The target was a HigA family addiction module antidote protein from Pseudomonadota.

Target sequence: MRTLGYVTPGDVLREEFLEPLAISGRQLARDIGVAPNRISQLLKGERSVTAETALLLAKRFETSPEFWLNLQNSHDLEKARDKLSASGLSFPEWGPHSSVL

Starting nanobody, numbered sequentially along the chain: QVQLQESGGGLVQAGGSLRLSCTVSGRTRYVLYVGWFRQAAGKGREFVAAMEWLLGQTYHTDSVKGRFTISKDSAKNTMYLQMNSLKPEDTAVYYCAHLRPGLEPDNESHVINWGQGTQVTVSS

Predicted complex (target, then binder):
């Protein structure tokens, strides 16, 4: 597991889907019917995954749409936690068993 | 491409325990989905367990649920399979697998690449 930067949904899309399947960003844009710059920005980490984008990616790659949204949420939480911790805050562990119980 | 190296296999008596390790190397940005399959002599590979490393979701096949626990040590880039209450029918070659994330883990067509395998033998 790397610690040099935050994993974006675009990183996952590139490294686990596009590269192994030999699909270019331009081909993906054609496949899902969006402008190429939307895919380019997503891959660069300059655009967040919206629900619409999550649905389109889920259809194209046969994932759930929640998979893509959860990646975005995980990225945003990790980034925010690091920023707040650098200012002196600390947080409890909220693993999968830390809900309202 | 990620490289996978298994270790920890061996001979154990029924009721015993073993801990398998899978060390992941190569593409260092992150590793998302790693799991275990096993292949008994004369049979096909079957899914055992998997973990999605970034989001923490785990999966187990019914026959090992409650007996096998999958975990990770992110500092060592290593996934573990703790196997308790072992039975002779758990005897197999265990393979670590890099799975395409977001897909069902129990489908071999979703495996991007495999480790070399480690033998687990459970005697009665």
């Amino acid at each position: 597991m790397r610690t040099l930067g935050y994993v974006t949904p675009g990183d996952v899309l590139r490294e686990e889907f596009l590269e192994p399947l030999a699909i270019s960003g331009r081909q993906l844009a054609r496949d899902i019917g969006v402008a190429p710059n939307r895919i380019s920005q997503l891959l660069k980490g300059e655009r967040s995954v919206t629900a619409e984008t999550a649905l389109l990616l889920a259809k194209r790659f046969e994932t759930s749409p929640e998979f893509w949204l959860n990646l975005q949420n995980s990225h945003d939480l990790e980034k925010a936690r690091d920023k707040l911790s650098a200012s002196g805050l600390s947080f409890p562990e909220w693993g999968p068993h830390s809900s309202v119980l | 491409q990620v490289q996978l190296q298994e270790s920890g296999g061996g001979l154990v008596q029924a009721g015993g325990s073993l801990r398998l390790s899978c060390t992941v190397s190569g593409r260092t940005r992150y590793v998302l989905y790693v799991g275990w399959f096993r292949q008994a002599a004369g049979k096909g590979r079957e899914f055992v367990a998997a973990m999605e490393w970034l989001l923490g979701q785990t999966y187990h096949t019914d026959s090992v649920k409650g007996r096998f626990t999958i975990s990770k040590d992110s500092a060592k880039n290593t996934m573990y399979l703790q196997m308790n209450s072992l039975k002779p029918e758990d005897t197999a070659v265990y393979y670590c697998a890099h799975l395409r994330p977001g897909l069902e883990p129990d489908n071999e067509s979703h495996v991007i690449n495999w480790g070399q395998g480690t033998q687990v033998t459970v005697s009665s």

All structures and binding effects were predictions from computer-modelled interfaces, not measurements.

The first trial mutated the binder's CDR1 at Arg29 to Gln, Tyr30 to Glu and Leu32 to Phe, which was expected to hurt binding. No reliable pose emerged. Arg29 had formed salt bridges with target Asp11 and Glu15, so removing its charge while adding an acid next door may have caused repulsion. The starting design remained the incumbent.

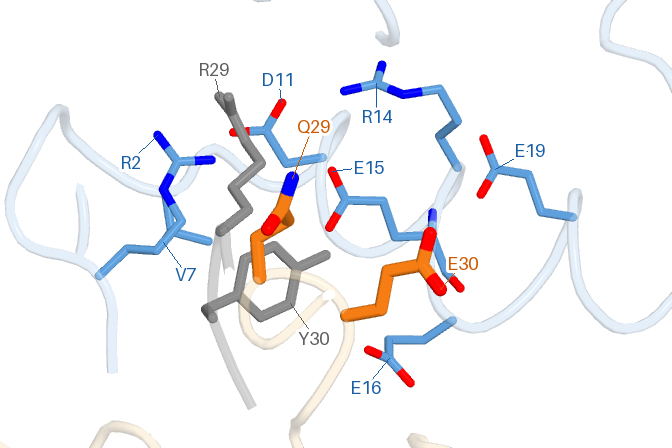
Tyr30 to Glu and Arg29 to Gln, laid onto the earlier pose near target Asp11, Glu15 and Glu16, with old side chains gray, new ones orange and target residues blue. These views use one predicted model apiece and draw its polar contacts as dashes; the text follows the consensus of the predictions, so the two can differ.

Trial 2 changed Tyr30 to Thr, and computed binding went up sharply. Threonine gave up tyrosine's contact with target Val7 and its backbone hydrogen bonds, but still packed against Asp11, Val12, Glu15 and Glu16, and now hydrogen-bonded to both glutamates. Binder Leu32 and Leu54 also reached target Leu4. A compact hydroxyl side chain probably seated better on this acidic helix, and the variant became the incumbent.

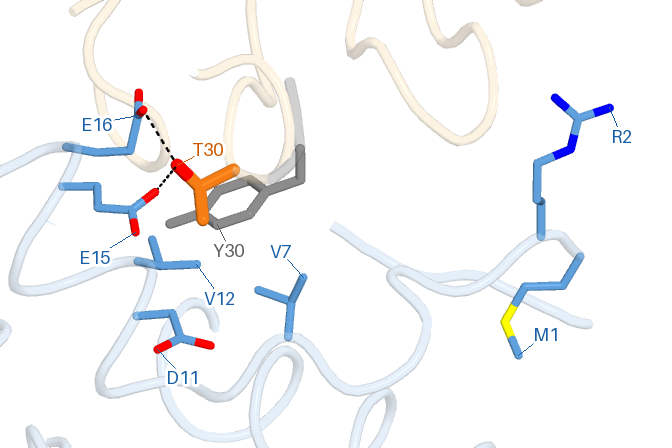
Tyr30 to Thr beside target Asp11, Val12, Glu15 and Glu16.

Trial 3 combined Leu55 to Trp in CDR2 with Leu103 to Ile and Ile112 to Pro in CDR3, and was expected to reduce affinity greatly. Tryptophan traded target Met1 and Val100 for Phe67, Leu71 and a hydrogen bond to Ser74. Ile103 kept leucine's partners, but Pro112 let go of target Glu16 and Pro20, and binder Thr30 and Pro101 stopped packing against Glu16. Those losses may have outweighed the gains, though no mutation was isolated.

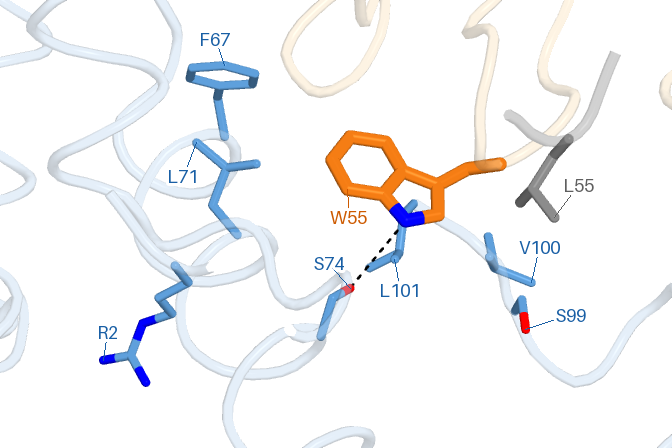
Leu55 to Trp among target Phe67, Leu71, Ser74 and Val100.

In trial 4, Ile112 to Leu left computed binding essentially unchanged. Leucine kept the contact with target Pro20 but not Glu16, while binder Leu54 gained target Asn70 and Leu71 and lost Thr3. Either aliphatic side chain apparently sufficed here, and the incumbent stood.

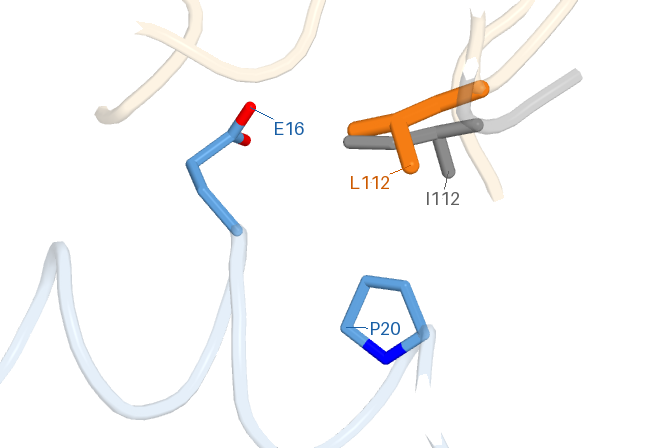
Ile112 to Leu near target Glu16 and Pro20.

Thr30 to Leu, in trial 5, was expected to hurt badly. The complex could no longer be modelled with confidence. Leucine cannot reproduce threonine's side-chain hydrogen bonds to target Glu15 and Glu16, and a larger nonpolar group probably suited these carboxylates poorly.

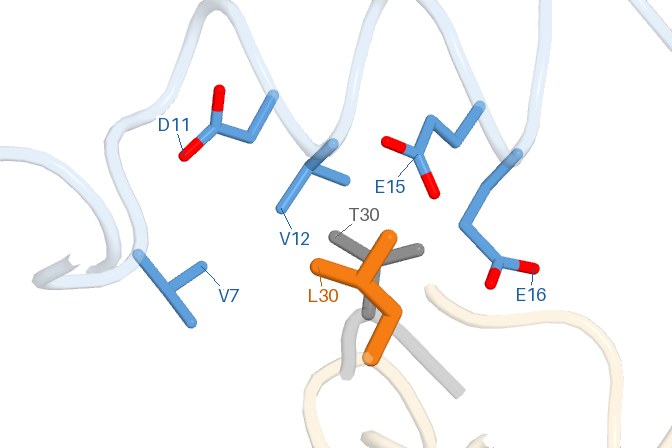
Thr30 to Leu facing target Asp11, Val12, Glu15 and Glu16.

With Leu32 to Thr in trial 6, computed binding went down. The pose shifted, and threonine hydrogen-bonded to target Glu16 and stayed against Phe67, but lost Leu4 and Val12. Binder Thr30 meanwhile lost its own hold on Glu16. Hydrophobic packing seemed more valuable at position 32 than additional polar bonds.

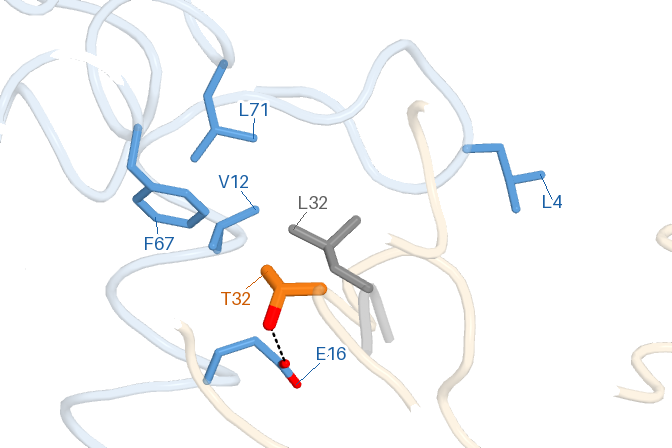
Leu32 to Thr among target Leu4, Val12, Glu16 and Phe67.

Trial 7 introduced Thr30 to Asn, Leu54 to Met and Arg100 to Thr, together expected to reduce affinity substantially. No dependable pose was found. Besides replacing the CDR1 hydroxyl, the set altered the leucine lying against target Thr3 and Leu4 and shortened the CDR3 side chain that had reached Phe17 and Leu21. Any of these could have been responsible.

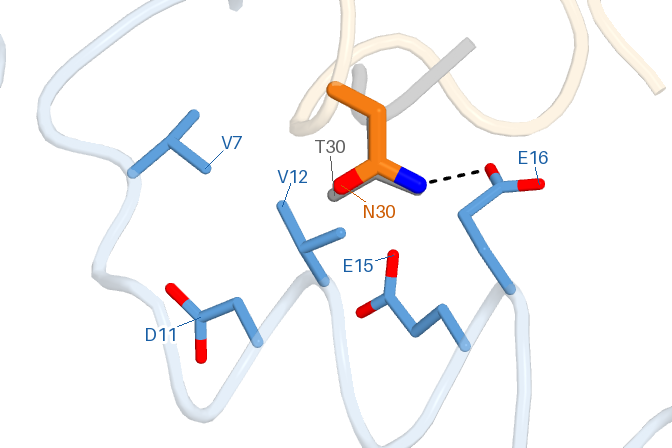
Thr30 to Asn near target Asp11, Glu15 and Glu16.

Arg27 to Lys, Leu54 to Ile and Pro101 to Tyr made up trial 8, and computed binding went down steeply. The binder's placement became uncertain. Lysine retained the charge with which Arg27 had paired with target Glu15 and Glu19, and isoleucine remained aliphatic. Tyrosine was the most drastic change, replacing a proline set against target Glu16, Phe17 and Phe67, but its share was not separable.

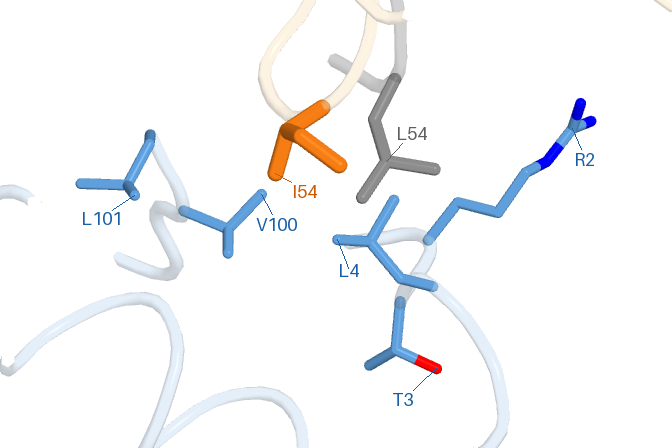
Leu54 to Ile, laid onto the earlier pose near target Thr3 and Leu4.

Trial 9 tested Arg29 to Val, which was expected to hurt considerably. Arginine had packed against target Val7 and formed salt bridges with Asp11 and Glu15, whereas valine only grazed the surface. Binder Thr30 and Leu54 also lost packing. The salt bridges apparently mattered more than any repulsion from nearby target Arg14.

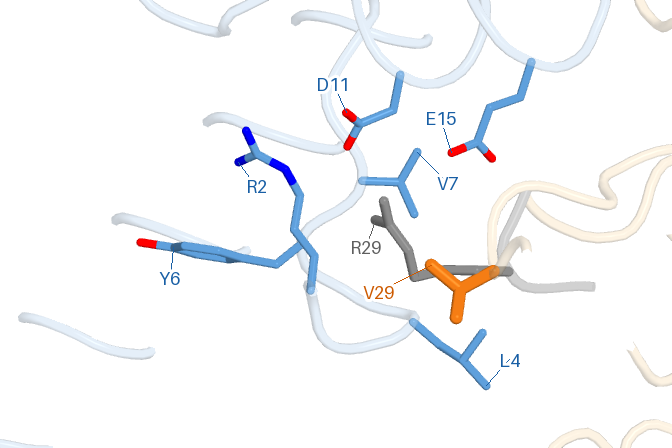
Arg29 to Val near target Val7, Asp11 and Glu15.

In trial 10, Pro101 to Phe sent computed binding far down, and no trustworthy pose remained. Proline had nestled against target Glu16, Phe17 and Phe67. An aromatic ring may have been too large for that space, or CDR3 may have needed proline's rigidity. Either reading also fitted the earlier tyrosine variant.

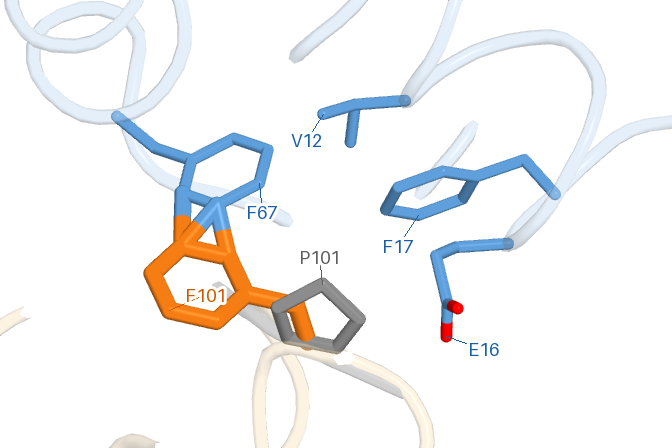
Pro101 to Phe beside target Glu16, Phe17 and Phe67.

Trial 11 installed Arg27 to Tyr, Tyr33 to Trp and Ile112 to Phe, and was expected to reduce affinity markedly. The model did not settle on a binding mode. Tyrosine could not supply Arg27's salt bridges to target Glu15 and Glu19, and phenylalanine added bulk where isoleucine had met Pro20. Binder Tyr33 had made no stable contact. The individual effects were unresolved.

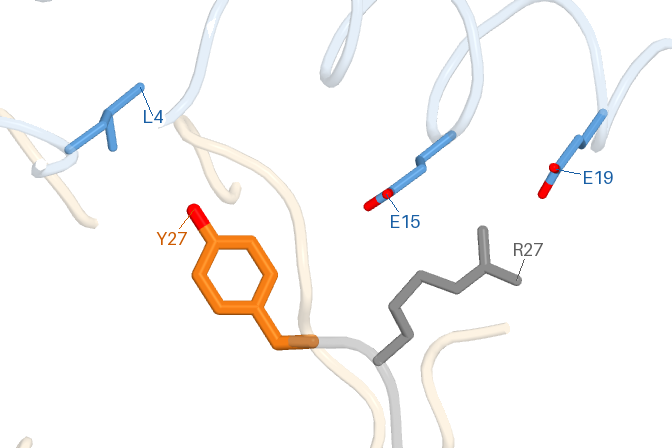
Arg27 to Tyr, laid onto the earlier pose near target Glu15 and Glu19.

Trp53 to Leu, the CDR2 mutation of trial 12, was expected to enhance affinity. Neither residue touched the target consistently, but the pose shifted, moving binder Leu54 from target Thr3 and Leu4 to Asn70 and Leu71. Leu54 had gained the same partners without benefit in trial 4, so the contacts did not explain the improvement. This variant became the incumbent.

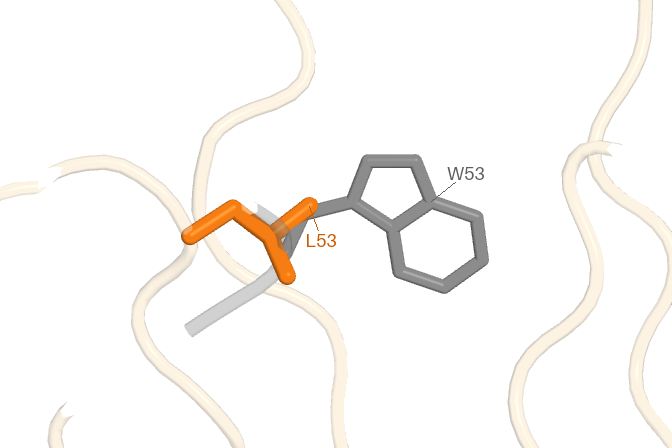
Trp53 to Leu, with no target residue close enough to be drawn.

Trial 13 changed Leu103 to Asn, with no appreciable effect on computed binding. Leucine had packed against target Glu62 and Thr63, whereas asparagine hydrogen-bonded to the backbone of Glu62, Thr63 and Ser64. Binder Arg100 lost a bond to the backbone of target Glu16. This loss, and the cost of desolvating an amide, may have offset the gains. The incumbent was retained.

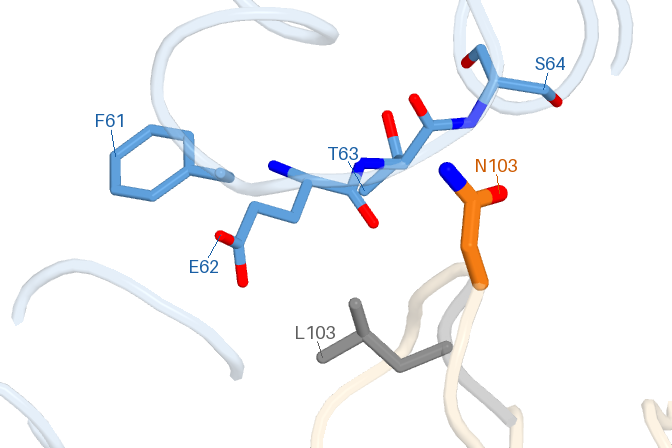
Leu103 to Asn against target Glu62, Thr63 and Ser64.

Trial 14 joined Leu103 to Asn with Gly102 to Ser and His110 to Tyr, a set expected to help. Asn103 again bonded to the backbone of the target loop, and Ser102, like glycine, only brushed it. Tyr110 hydrogen-bonded to target Glu62, where histidine had made no lasting contact, and binder Arg100 switched its backbone partner from Glu16 to Phe61. Since Asn103 alone had been neutral, the gain presumably required one or both of its companions. All three mutations entered the incumbent.

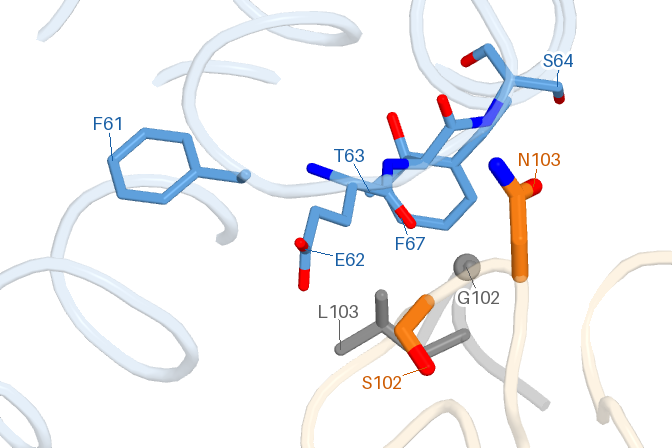
Leu103 to Asn and Gly102 to Ser beside target Phe61, Glu62, Thr63 and Ser64.

Under Arg29 to Leu, Val31 to Tyr and Ser102 to Asn in trial 15, computed binding went down heavily. No credible pose was obtained. Leucine could not keep the salt bridge to target Asp11, echoing the valine variant, while the other mutations enlarged residues lying just off target Glu16 and Glu62. Lost charge and crowding were both plausible causes.

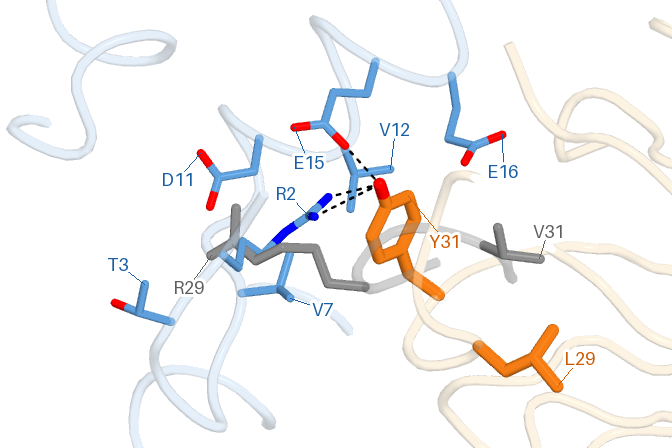
Val31 to Tyr and Arg29 to Leu near target Val7, Asp11 and Glu16.

Trial 16 comprised Arg27 to Met, Thr30 to Asn and Leu53 to Phe, and was expected to hurt severely. Methionine forfeited the salt bridges to target Glu15 and Glu19. Asn30 still hydrogen-bonded to Glu15, and Phe53 made no persistent contact. The missing charge was the most visible change, although the mutations were not tested separately.

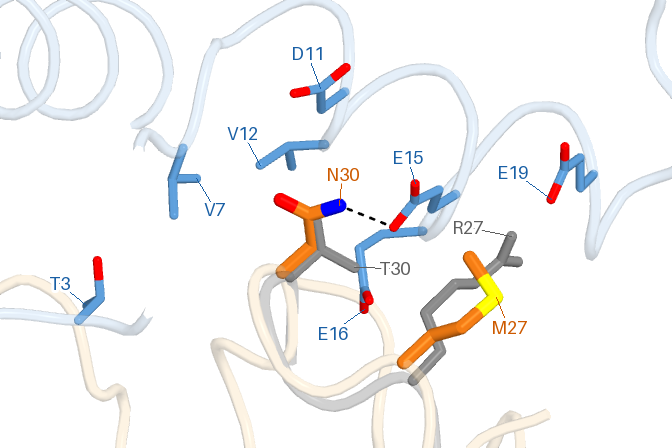
Thr30 to Asn and Arg27 to Met near target Asp11, Glu15 and Glu19.

The best design overall was that of trial 14, carrying Tyr30 to Thr, Trp53 to Leu, Gly102 to Ser, Leu103 to Asn and His110 to Tyr. Its interface was confidently modelled, and it was expected to bind far better than the starting nanobody.

Final sequence: QVQLQESGGGLVQAGGSLRLSCTVSGRTRTVLYVGWFRQAAGKGREFVAAMELLLGQTYHTDSVKGRFTISKDSAKNTMYLQMNSLKPEDTAVYYCAHLRPSNEPDNESYVINWGQGTQVTVSS

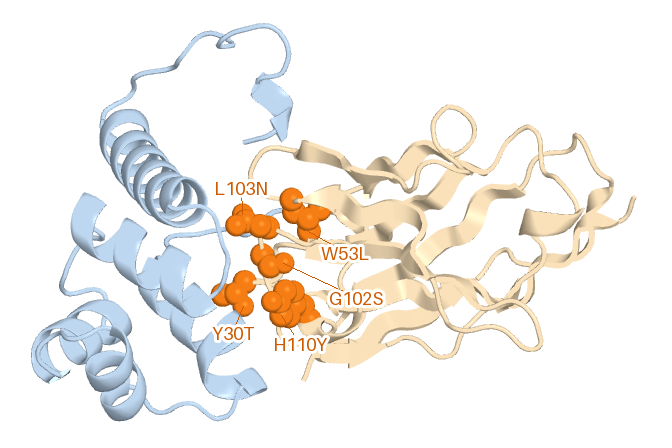
The final complex, with the target pale blue, the binder pale orange and side chains differing from the start as orange spheres.

The predictions favored a CDR1 that complemented the target's acidic helix, with Arg27 against Glu15 and Glu19, Arg29 against Asp11, and a small hydroxyl-bearing Thr30 bonded to Glu15. They also favored modestly sized nonpolar binder residues: Leu32 on target Val12 and Phe67, Pro101 on Phe17 and Phe67, Leu54 on Leu71, and Ile or Leu at 112 on Pro20. Binder His98 and Arg100 bonded to target Glu16 and the Phe61 backbone, respectively. Around target Glu62, the polar set of Ser102, Asn103 and Tyr110 was preferred as a group, and outside the interface Leu53 was preferred to Trp. The predictions argued against removing the CDR1 positive charges at 27 and 29, placing Tyr or Leu at 30, making position 32 polar, or replacing Pro101 with an aromatic ring.